Side-chain swaps in a nanobody against a heavy-metal-associated domain

The target was a heavy-metal-associated domain-containing protein from a Calditrichota bacterium.

Target sequence: METVITVKGMKCGGCANTVEESIKKISGVQSVSVNLESGHVTVQSNESIPQTAFEMAVSSAGFTFVKS

Starting nanobody, numbered sequentially rather than by an antibody scheme: QVQLVESGGGLVQTGGSLRLSCAASGRTDSIEAMGWFRQAPGKEREFVSSIDWRSGTPFYANSVKGRFTISRDNAKNTVYLQMNSLKAEDTAVYYCAALVLEDYDSEYQETTLYWGQGTQVTVSS

The predicted pose of the binder on its target:
Amino acid sequence: METVITVKGMKCGGCANTVEESIKKISGVQSVSVNLESGHVTVQSNESIPQTAFEMAVSSAGFTFVKS
Amino acid sequence: QVQLVESGGGLVQTGGSLRLSCAASGRTDSIEAMGWFRQAPGKEREFVSSIDWRSGTPFYANSVKGRFTISRDNAKNTVYLQMNSLKAEDTAVYYCAALVLEDYDSEYQETTLYWGQGTQVTVSS
């Protein structure tokens, strides 16, 4: 399954790594890819994950989750 | 604003159980989810569990799945974390968190995560 979320406030690779690590701890996440220029984070998972779990992970890392 | 108050932390032996509670007050009608994070000394704060506020759908970090159960009582605006089969590595300050939808402007909607002050959980062998 693929989920794309939008995150604001990521300025560098360190920020991207922090977001990636936070999301990877969620059960069922297989890979995370961050595009710093767009703020898009692409998540591959093997189970259905509620969007609010991603929102909490992003916000806990200190970045803003933007709802579309 | 939303205020969060945790309770239920303490000292427990390996294999033991604790139940955490977190009551939300203030602007609670915009809560989308509540959950728990933890931070051990010298480590980053990490996700533990969350529950979607409207559907009640729970979700867990890999490290606690099968041992911890999150639940909610919408009438009391309270989230609970039942922690079973506790291990030494579960020792941390546990923070309640609430995900709140902010109607910021017409172009964007953003969410803000509100935090409690934390409750200490210590698991001893």

All structures and binding outcomes described here were computed, and none was measured in the laboratory.

The first mutant carried L113F in CDR3, where the leucine lay against M56, S59 and S60 of a target helix. Predicted binding hardly changed, and the parent sequence was kept. Phenylalanine reached the same residues, suggesting room for a ring but no net benefit from it.

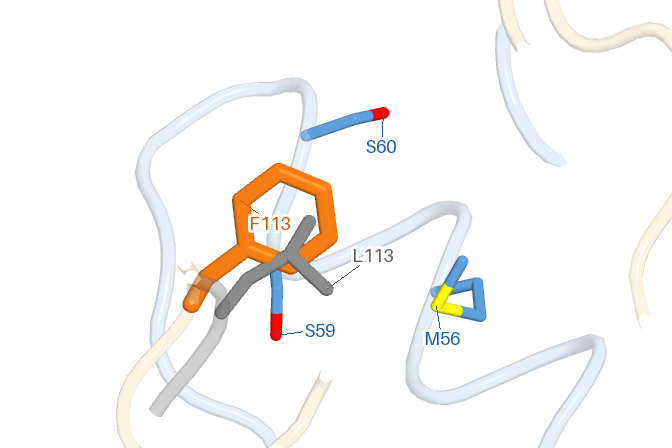
L113F beside target M56, S59 and S60, with the old side chain in gray, the new one in orange and target residues in blue. In every panel, a dashed line is a polar contact in that particular model; some don't hold up in repeat predictions, and the text doesn't count them.

Y108S removed a CDR3 ring that rested on target V66. The calculation was indifferent, so tyrosine stayed. Serine scarcely reached V66, which implied that this contact contributed little.

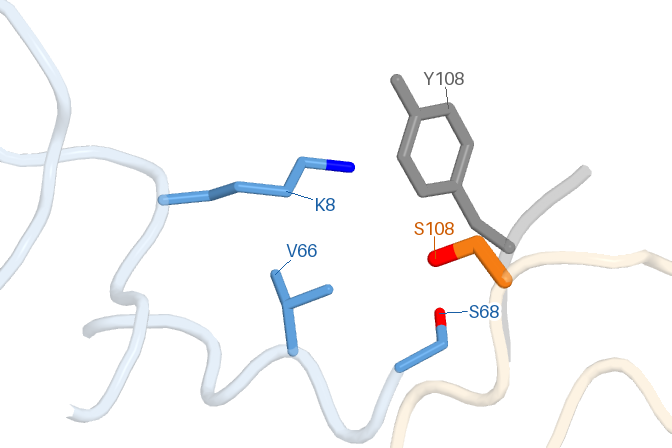
Y108S with target K8, V66 and S68.

In CDR2, F59R replaced a phenylalanine that touched target I26, S27, I49, P50 and A53. The swap was predicted to strengthen binding and entered the parent sequence. Arginine kept the contacts with I26, I49 and A53, while adding a salt bridge to target E47 and a hydrogen bond to the backbone of S48. Its long stem and charged tip probably suited a nonpolar patch with a polar rim. Nearby, binder D52 gained a hydrogen bond to target T52.

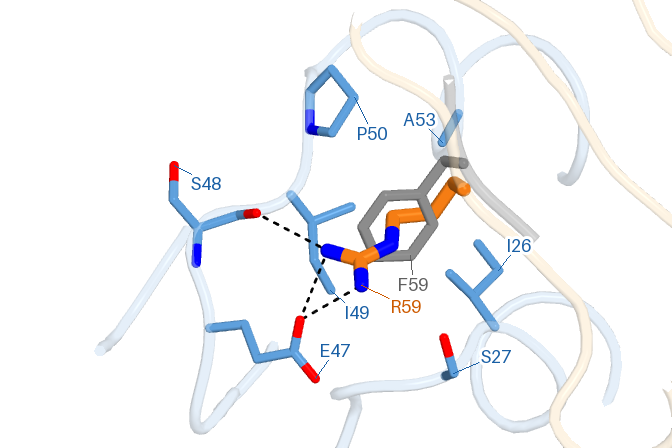
F59R among target I26, E47, S48, I49 and A53.

L99N and L101P were made together in CDR3, where L99 contacted the target helix around E55 and M56, and L101 touched target K67. This mutant underperformed in silico and was set aside. Asparagine hydrogen-bonded to E55 and still met M56, but proline only grazed K67. Reduced nonpolar contact or proline's constraint on the loop could have been responsible.

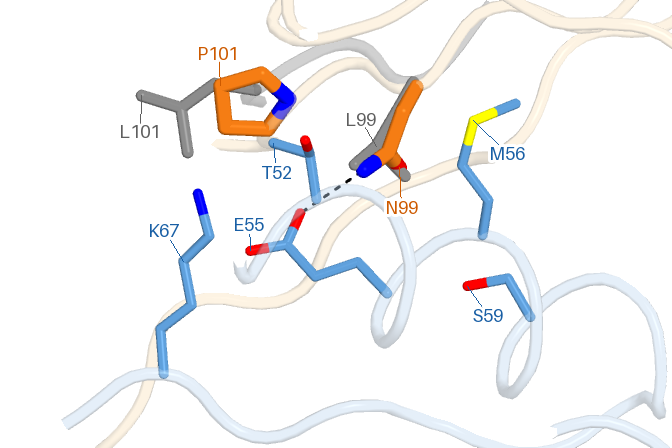
L99N and L101P with target E55, M56 and K67.

S50D changed a CDR2 serine that by now only brushed target A53 and M56. The calculation favored it, and it was carried forward. Aspartate packed against M56, and binder Y108 settled against target V66 and S68, although framework contacts with target K25 and I26 were lost. Fuller packing may have helped, but the contacts did not explain why an acid should suit this spot.

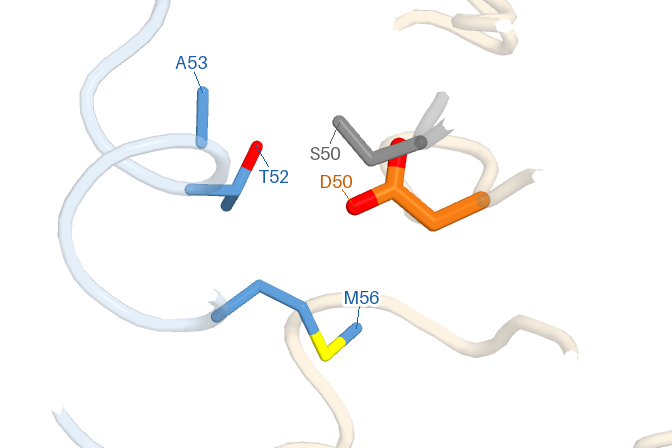
S50D near target T52, A53 and M56.

L99D put an acid in place of the leucine lying on target E55 and M56. It was predicted to weaken binding greatly and was rejected. The complex could no longer be modelled with confidence. Plausibly, aspartate both removed a nonpolar partner for M56 and brought negative charge too close to E55.

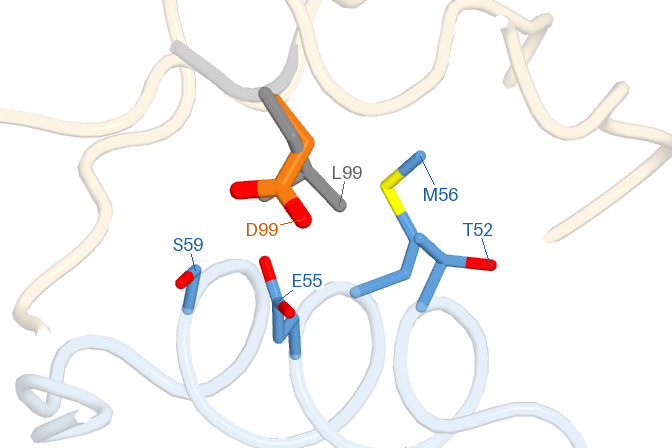
L99D laid onto the parent's pose, with target E55 and M56.

T111V altered a CDR3 threonine that hydrogen-bonded to target E55 and paired backbone to backbone with target F65. The mutant outperformed the parent sequence in silico and replaced it. Valine kept the backbone bond and packed against E55, F65 and K67. Since the two side chains have nearly the same shape, a methyl group seemed more useful than a hydroxyl here, between the target's helix and strand.

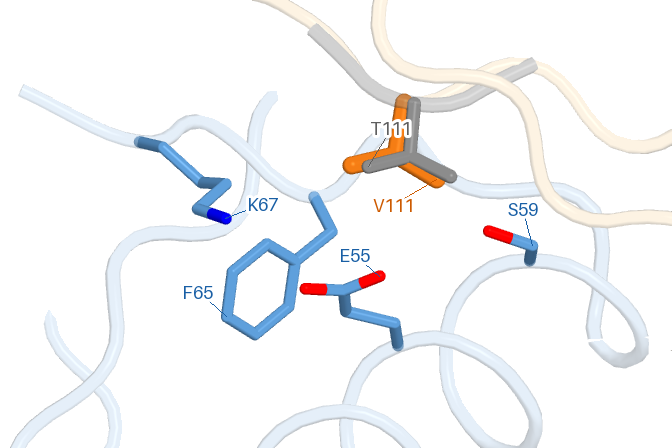
T111V with target E55, F65 and K67.

The next mutant combined D52Y in CDR2 with E110V in CDR3. The aspartate had hydrogen-bonded to target T52, while the glutamate had formed a salt bridge with target K8 and touched T64. The pair was strongly disfavored by the calculation and was dropped. Tyrosine still met T52 and valine still met T64, but both polar links were gone. Those losses were a likely cause, though neither swap was tested alone.

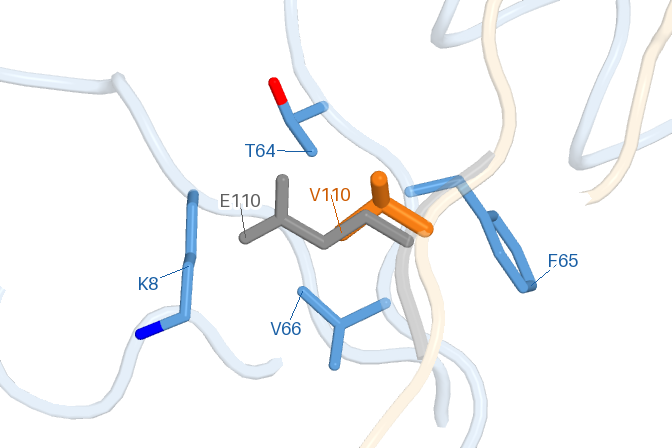
E110V with target K8 and T64.

E107D shortened a CDR3 glutamate that had only marginal contact with target S68. Predicted binding stayed level, and the swap was not adopted. Aspartate merely skimmed target K67 and S68, as might be expected at the fringe of an interface.

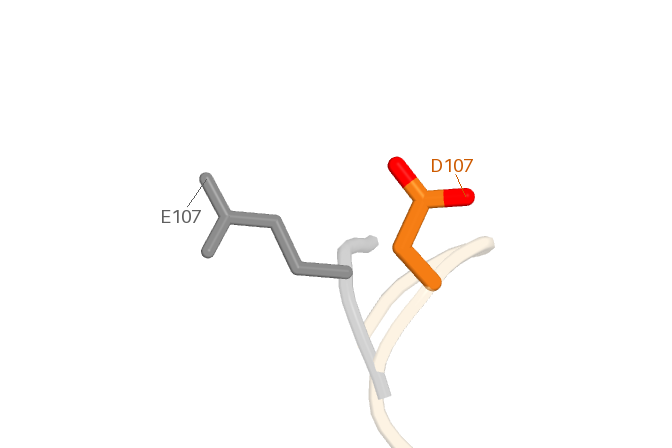
E107D, with no target residue close enough to be drawn.

Q109E added a charge to a CDR3 residue whose backbone hydrogen-bonded to that of target K67. The calculation showed no clear preference, leaving the parent sequence unchanged. Glutamate preserved the backbone bond without forming a salt bridge to the lysine, so the main chain appeared to do the work.

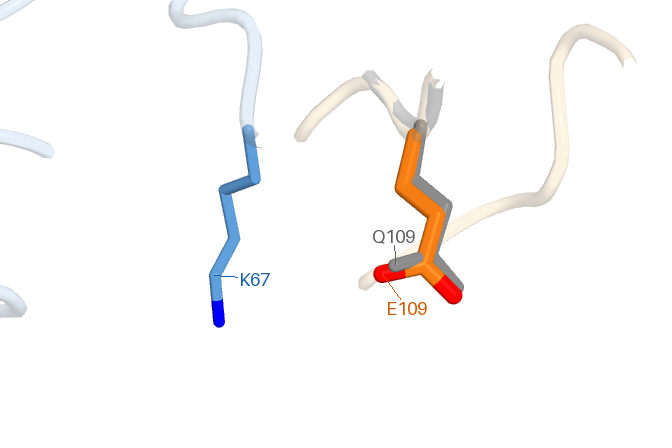
Q109E beside target K67.

Q109E was then paired with L113I. In the parent sequence, Q109 made its backbone bond to target K67 and L113 rested on target S59 and S60. Together the swaps were predicted to strengthen binding, and both were kept. Each position retained its contacts, while binder E32 gained packing against target E55 and binder W115 against S60. Because Q109E alone had made little difference, isoleucine was the likelier contributor, perhaps through a better fit of its branched shape, although a joint effect remained possible.

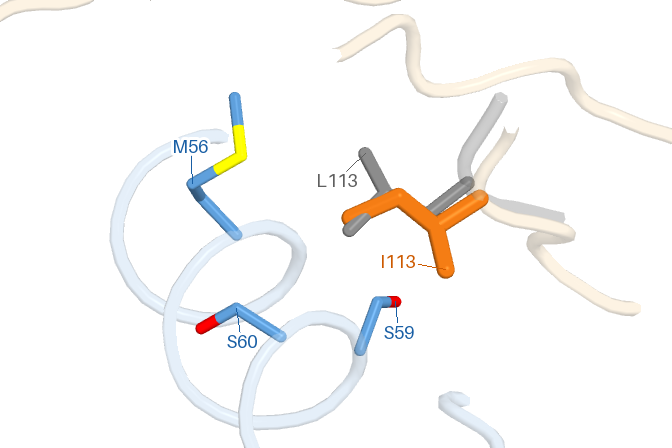
L113I with target M56, S59 and S60.

E32F in CDR1 was combined with V111G. The glutamate had formed a salt bridge with target K67 while lying against the like-charged E55, and the valine had packed on target E55 and F65. This mutant underperformed badly in silico and was discarded. No reliable binding arrangement emerged. Losing the salt bridge could have been the cause, as could losing valine's packing and loosening the backbone that paired with F65.

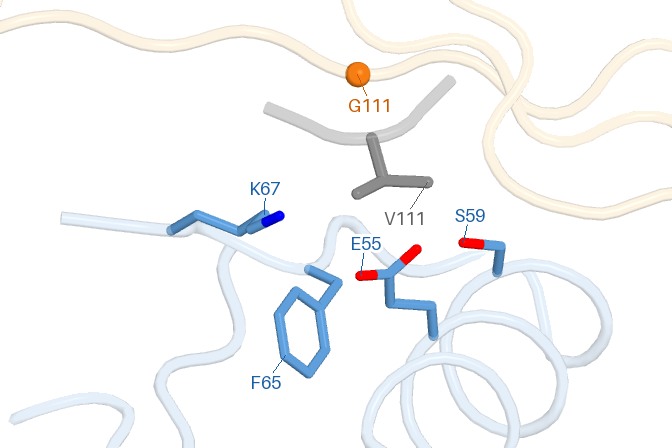
V111G laid onto the parent's pose, with target E55, F65 and K67.

E107D was tried again on the updated parent sequence, where the glutamate still only grazed target S68. The computed outcome was essentially unchanged, and E107 remained. This time aspartate had no consistent target contact, again suggesting a peripheral position.

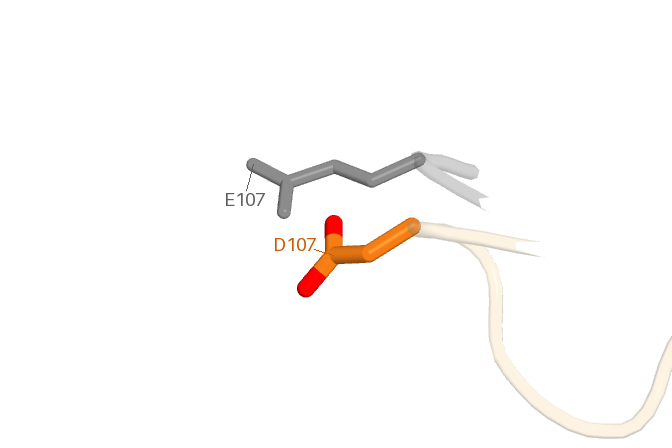
E107D in the updated parent, with no target residue near enough to be shown.

R59N shortened the CDR2 arginine, whose only steady contact at this stage was target A53. The swap was predicted to weaken binding sharply and was not kept. Asparagine touched target P50 instead, and across the interface binder E109 lost its backbone bond to target K67, while binder E32 and V111 lost their packing on E55. Both phenylalanine and arginine had reached A53, so a large side chain here may have helped seat the whole nanobody.

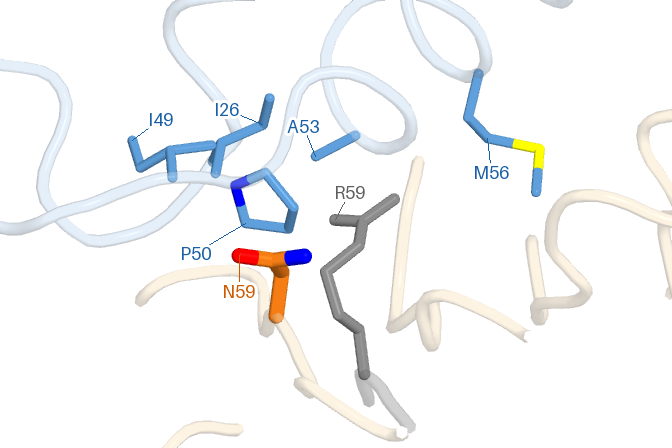
R59N with target I26, P50 and A53.

Another mutant joined E32Q, which neutralized the salt-bridge partner of target K67, with L99I, which reshaped the leucine on target E55 and M56. The calculation disfavored it heavily, and the parent sequence stood. Although both swaps looked conservative, they yielded no trustworthy model of the complex. Either the missing charge or the shifted branch point might have been to blame.

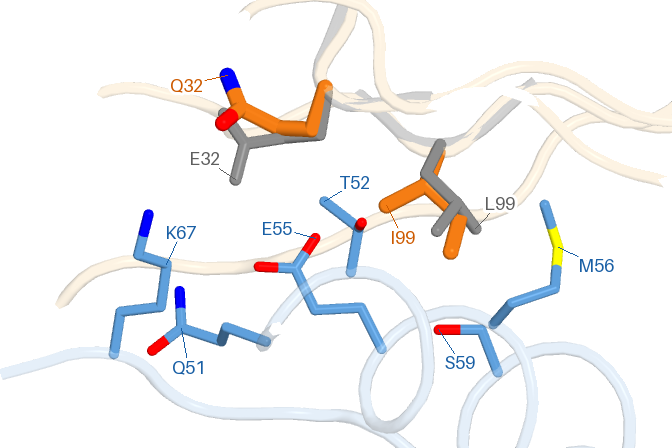
L99I and E32Q laid onto the parent's pose, with target E55, M56 and K67.

L99S and E109Y changed the same leucine on target E55 and M56, along with the glutamate whose backbone paired with target K67. Predicted binding was far weaker, and neither swap was retained. The nanobody shifted on the target. Serine hydrogen-bonded to E55 but no longer met M56, whereas tyrosine kept the backbone bond. The lost leucine packing was a plausible cause, in line with L99D, but the tyrosine could not be excluded.

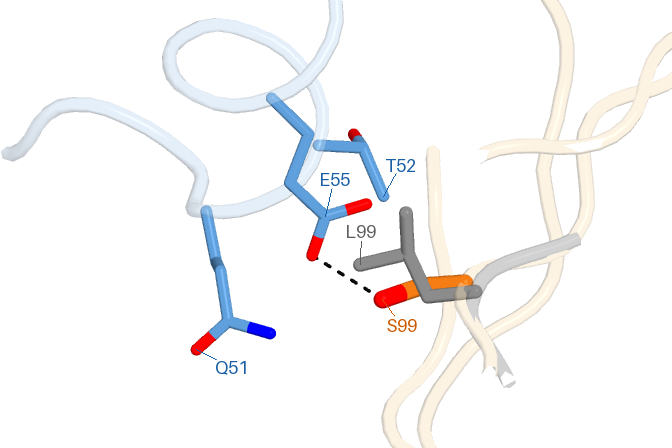
L99S with target Q51, T52 and E55, the old binder laid onto the new pose.

E32A, made alone, trimmed away the carboxylate that lay near target E55 and bridged to target K67. It underperformed by a wide margin in silico and was rejected. The complex could not be confidently placed. Relieving the repulsion from E55 apparently did not make up for losing the salt bridge and packing, a reading that also fitted the double mutants containing E32F and E32Q.

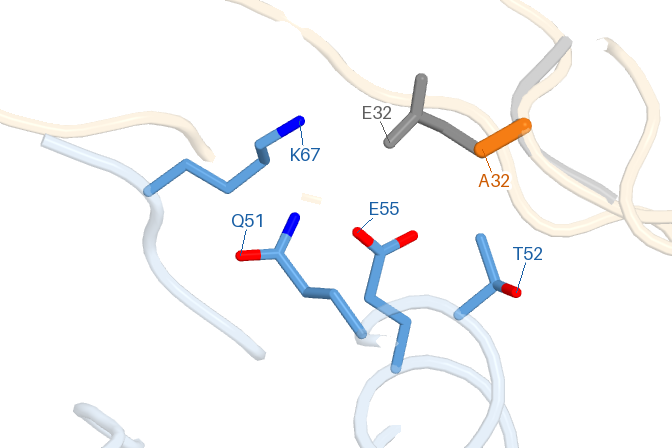
E32A laid onto the parent's pose, with target E55 and K67.

E109Q and I113Q restored glutamine at the backbone link to target K67 and replaced the isoleucine on target S59 and S60. The mutant was disfavored by the calculation and left behind. The backbone link survived, and Q113 touched both serines and even hydrogen-bonded to the backbone of S60. As glutamine and glutamate had been interchangeable at 109, the loss probably came from position 113, where a new hydrogen bond seemed a poor substitute for a nonpolar side chain.

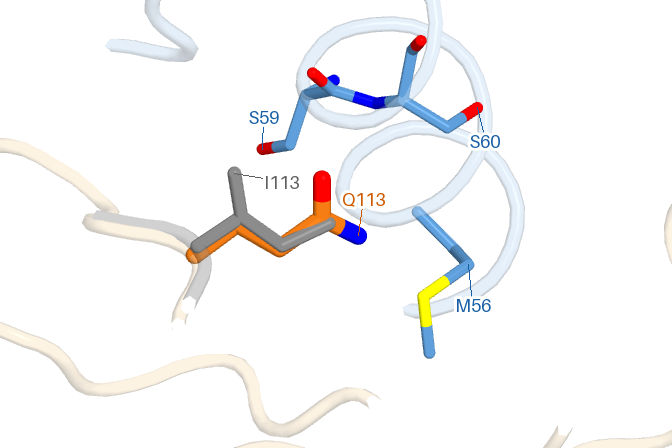
I113Q with target M56, S59 and S60.

The best design overall carried S50D, F59R, Q109E, T111V and L113I. It far outperformed the starting nanobody in silico, and its interface was predicted with confidence.

Final sequence: QVQLVESGGGLVQTGGSLRLSCAASGRTDSIEAMGWFRQAPGKEREFVSDIDWRSGTPRYANSVKGRFTISRDNAKNTVYLQMNSLKAEDTAVYYCAALVLEDYDSEYEEVTIYWGQGTQVTVSS

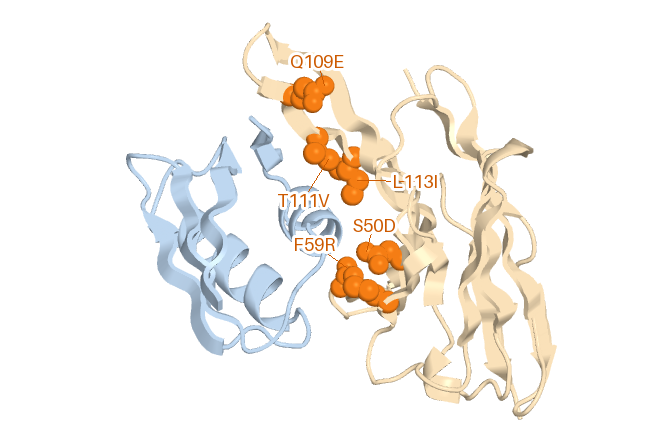
The final complex, with the target in pale blue, the binder in pale orange and the side chains that differ from the start as orange spheres.

Taken together, the predictions favored a binder that covered the target helix from T52 to S60 and paired its CDR3 backbone with target F65 and K67. Along the helix, they favored nonpolar side chains at three binder positions: leucine at 99, valine at 111 and, probably, isoleucine at 113. In CDR2, they preferred a long arginine at 59 against target A53 and, for less evident reasons, aspartate at 50 against M56.

The calculations also favored glutamate at binder position 32, opposite target K67, despite the neighboring E55. Binder D52 and E110, partners of target T52 and K8, appeared worth keeping, though they were only changed together. Binder positions 107, 108 and 109 tolerated the single swaps tried. The predictions argued against removing the acid at 32, shortening 59 to asparagine, placing an acid at 99, or trading nonpolar packing along the helix for a side-chain hydrogen bond.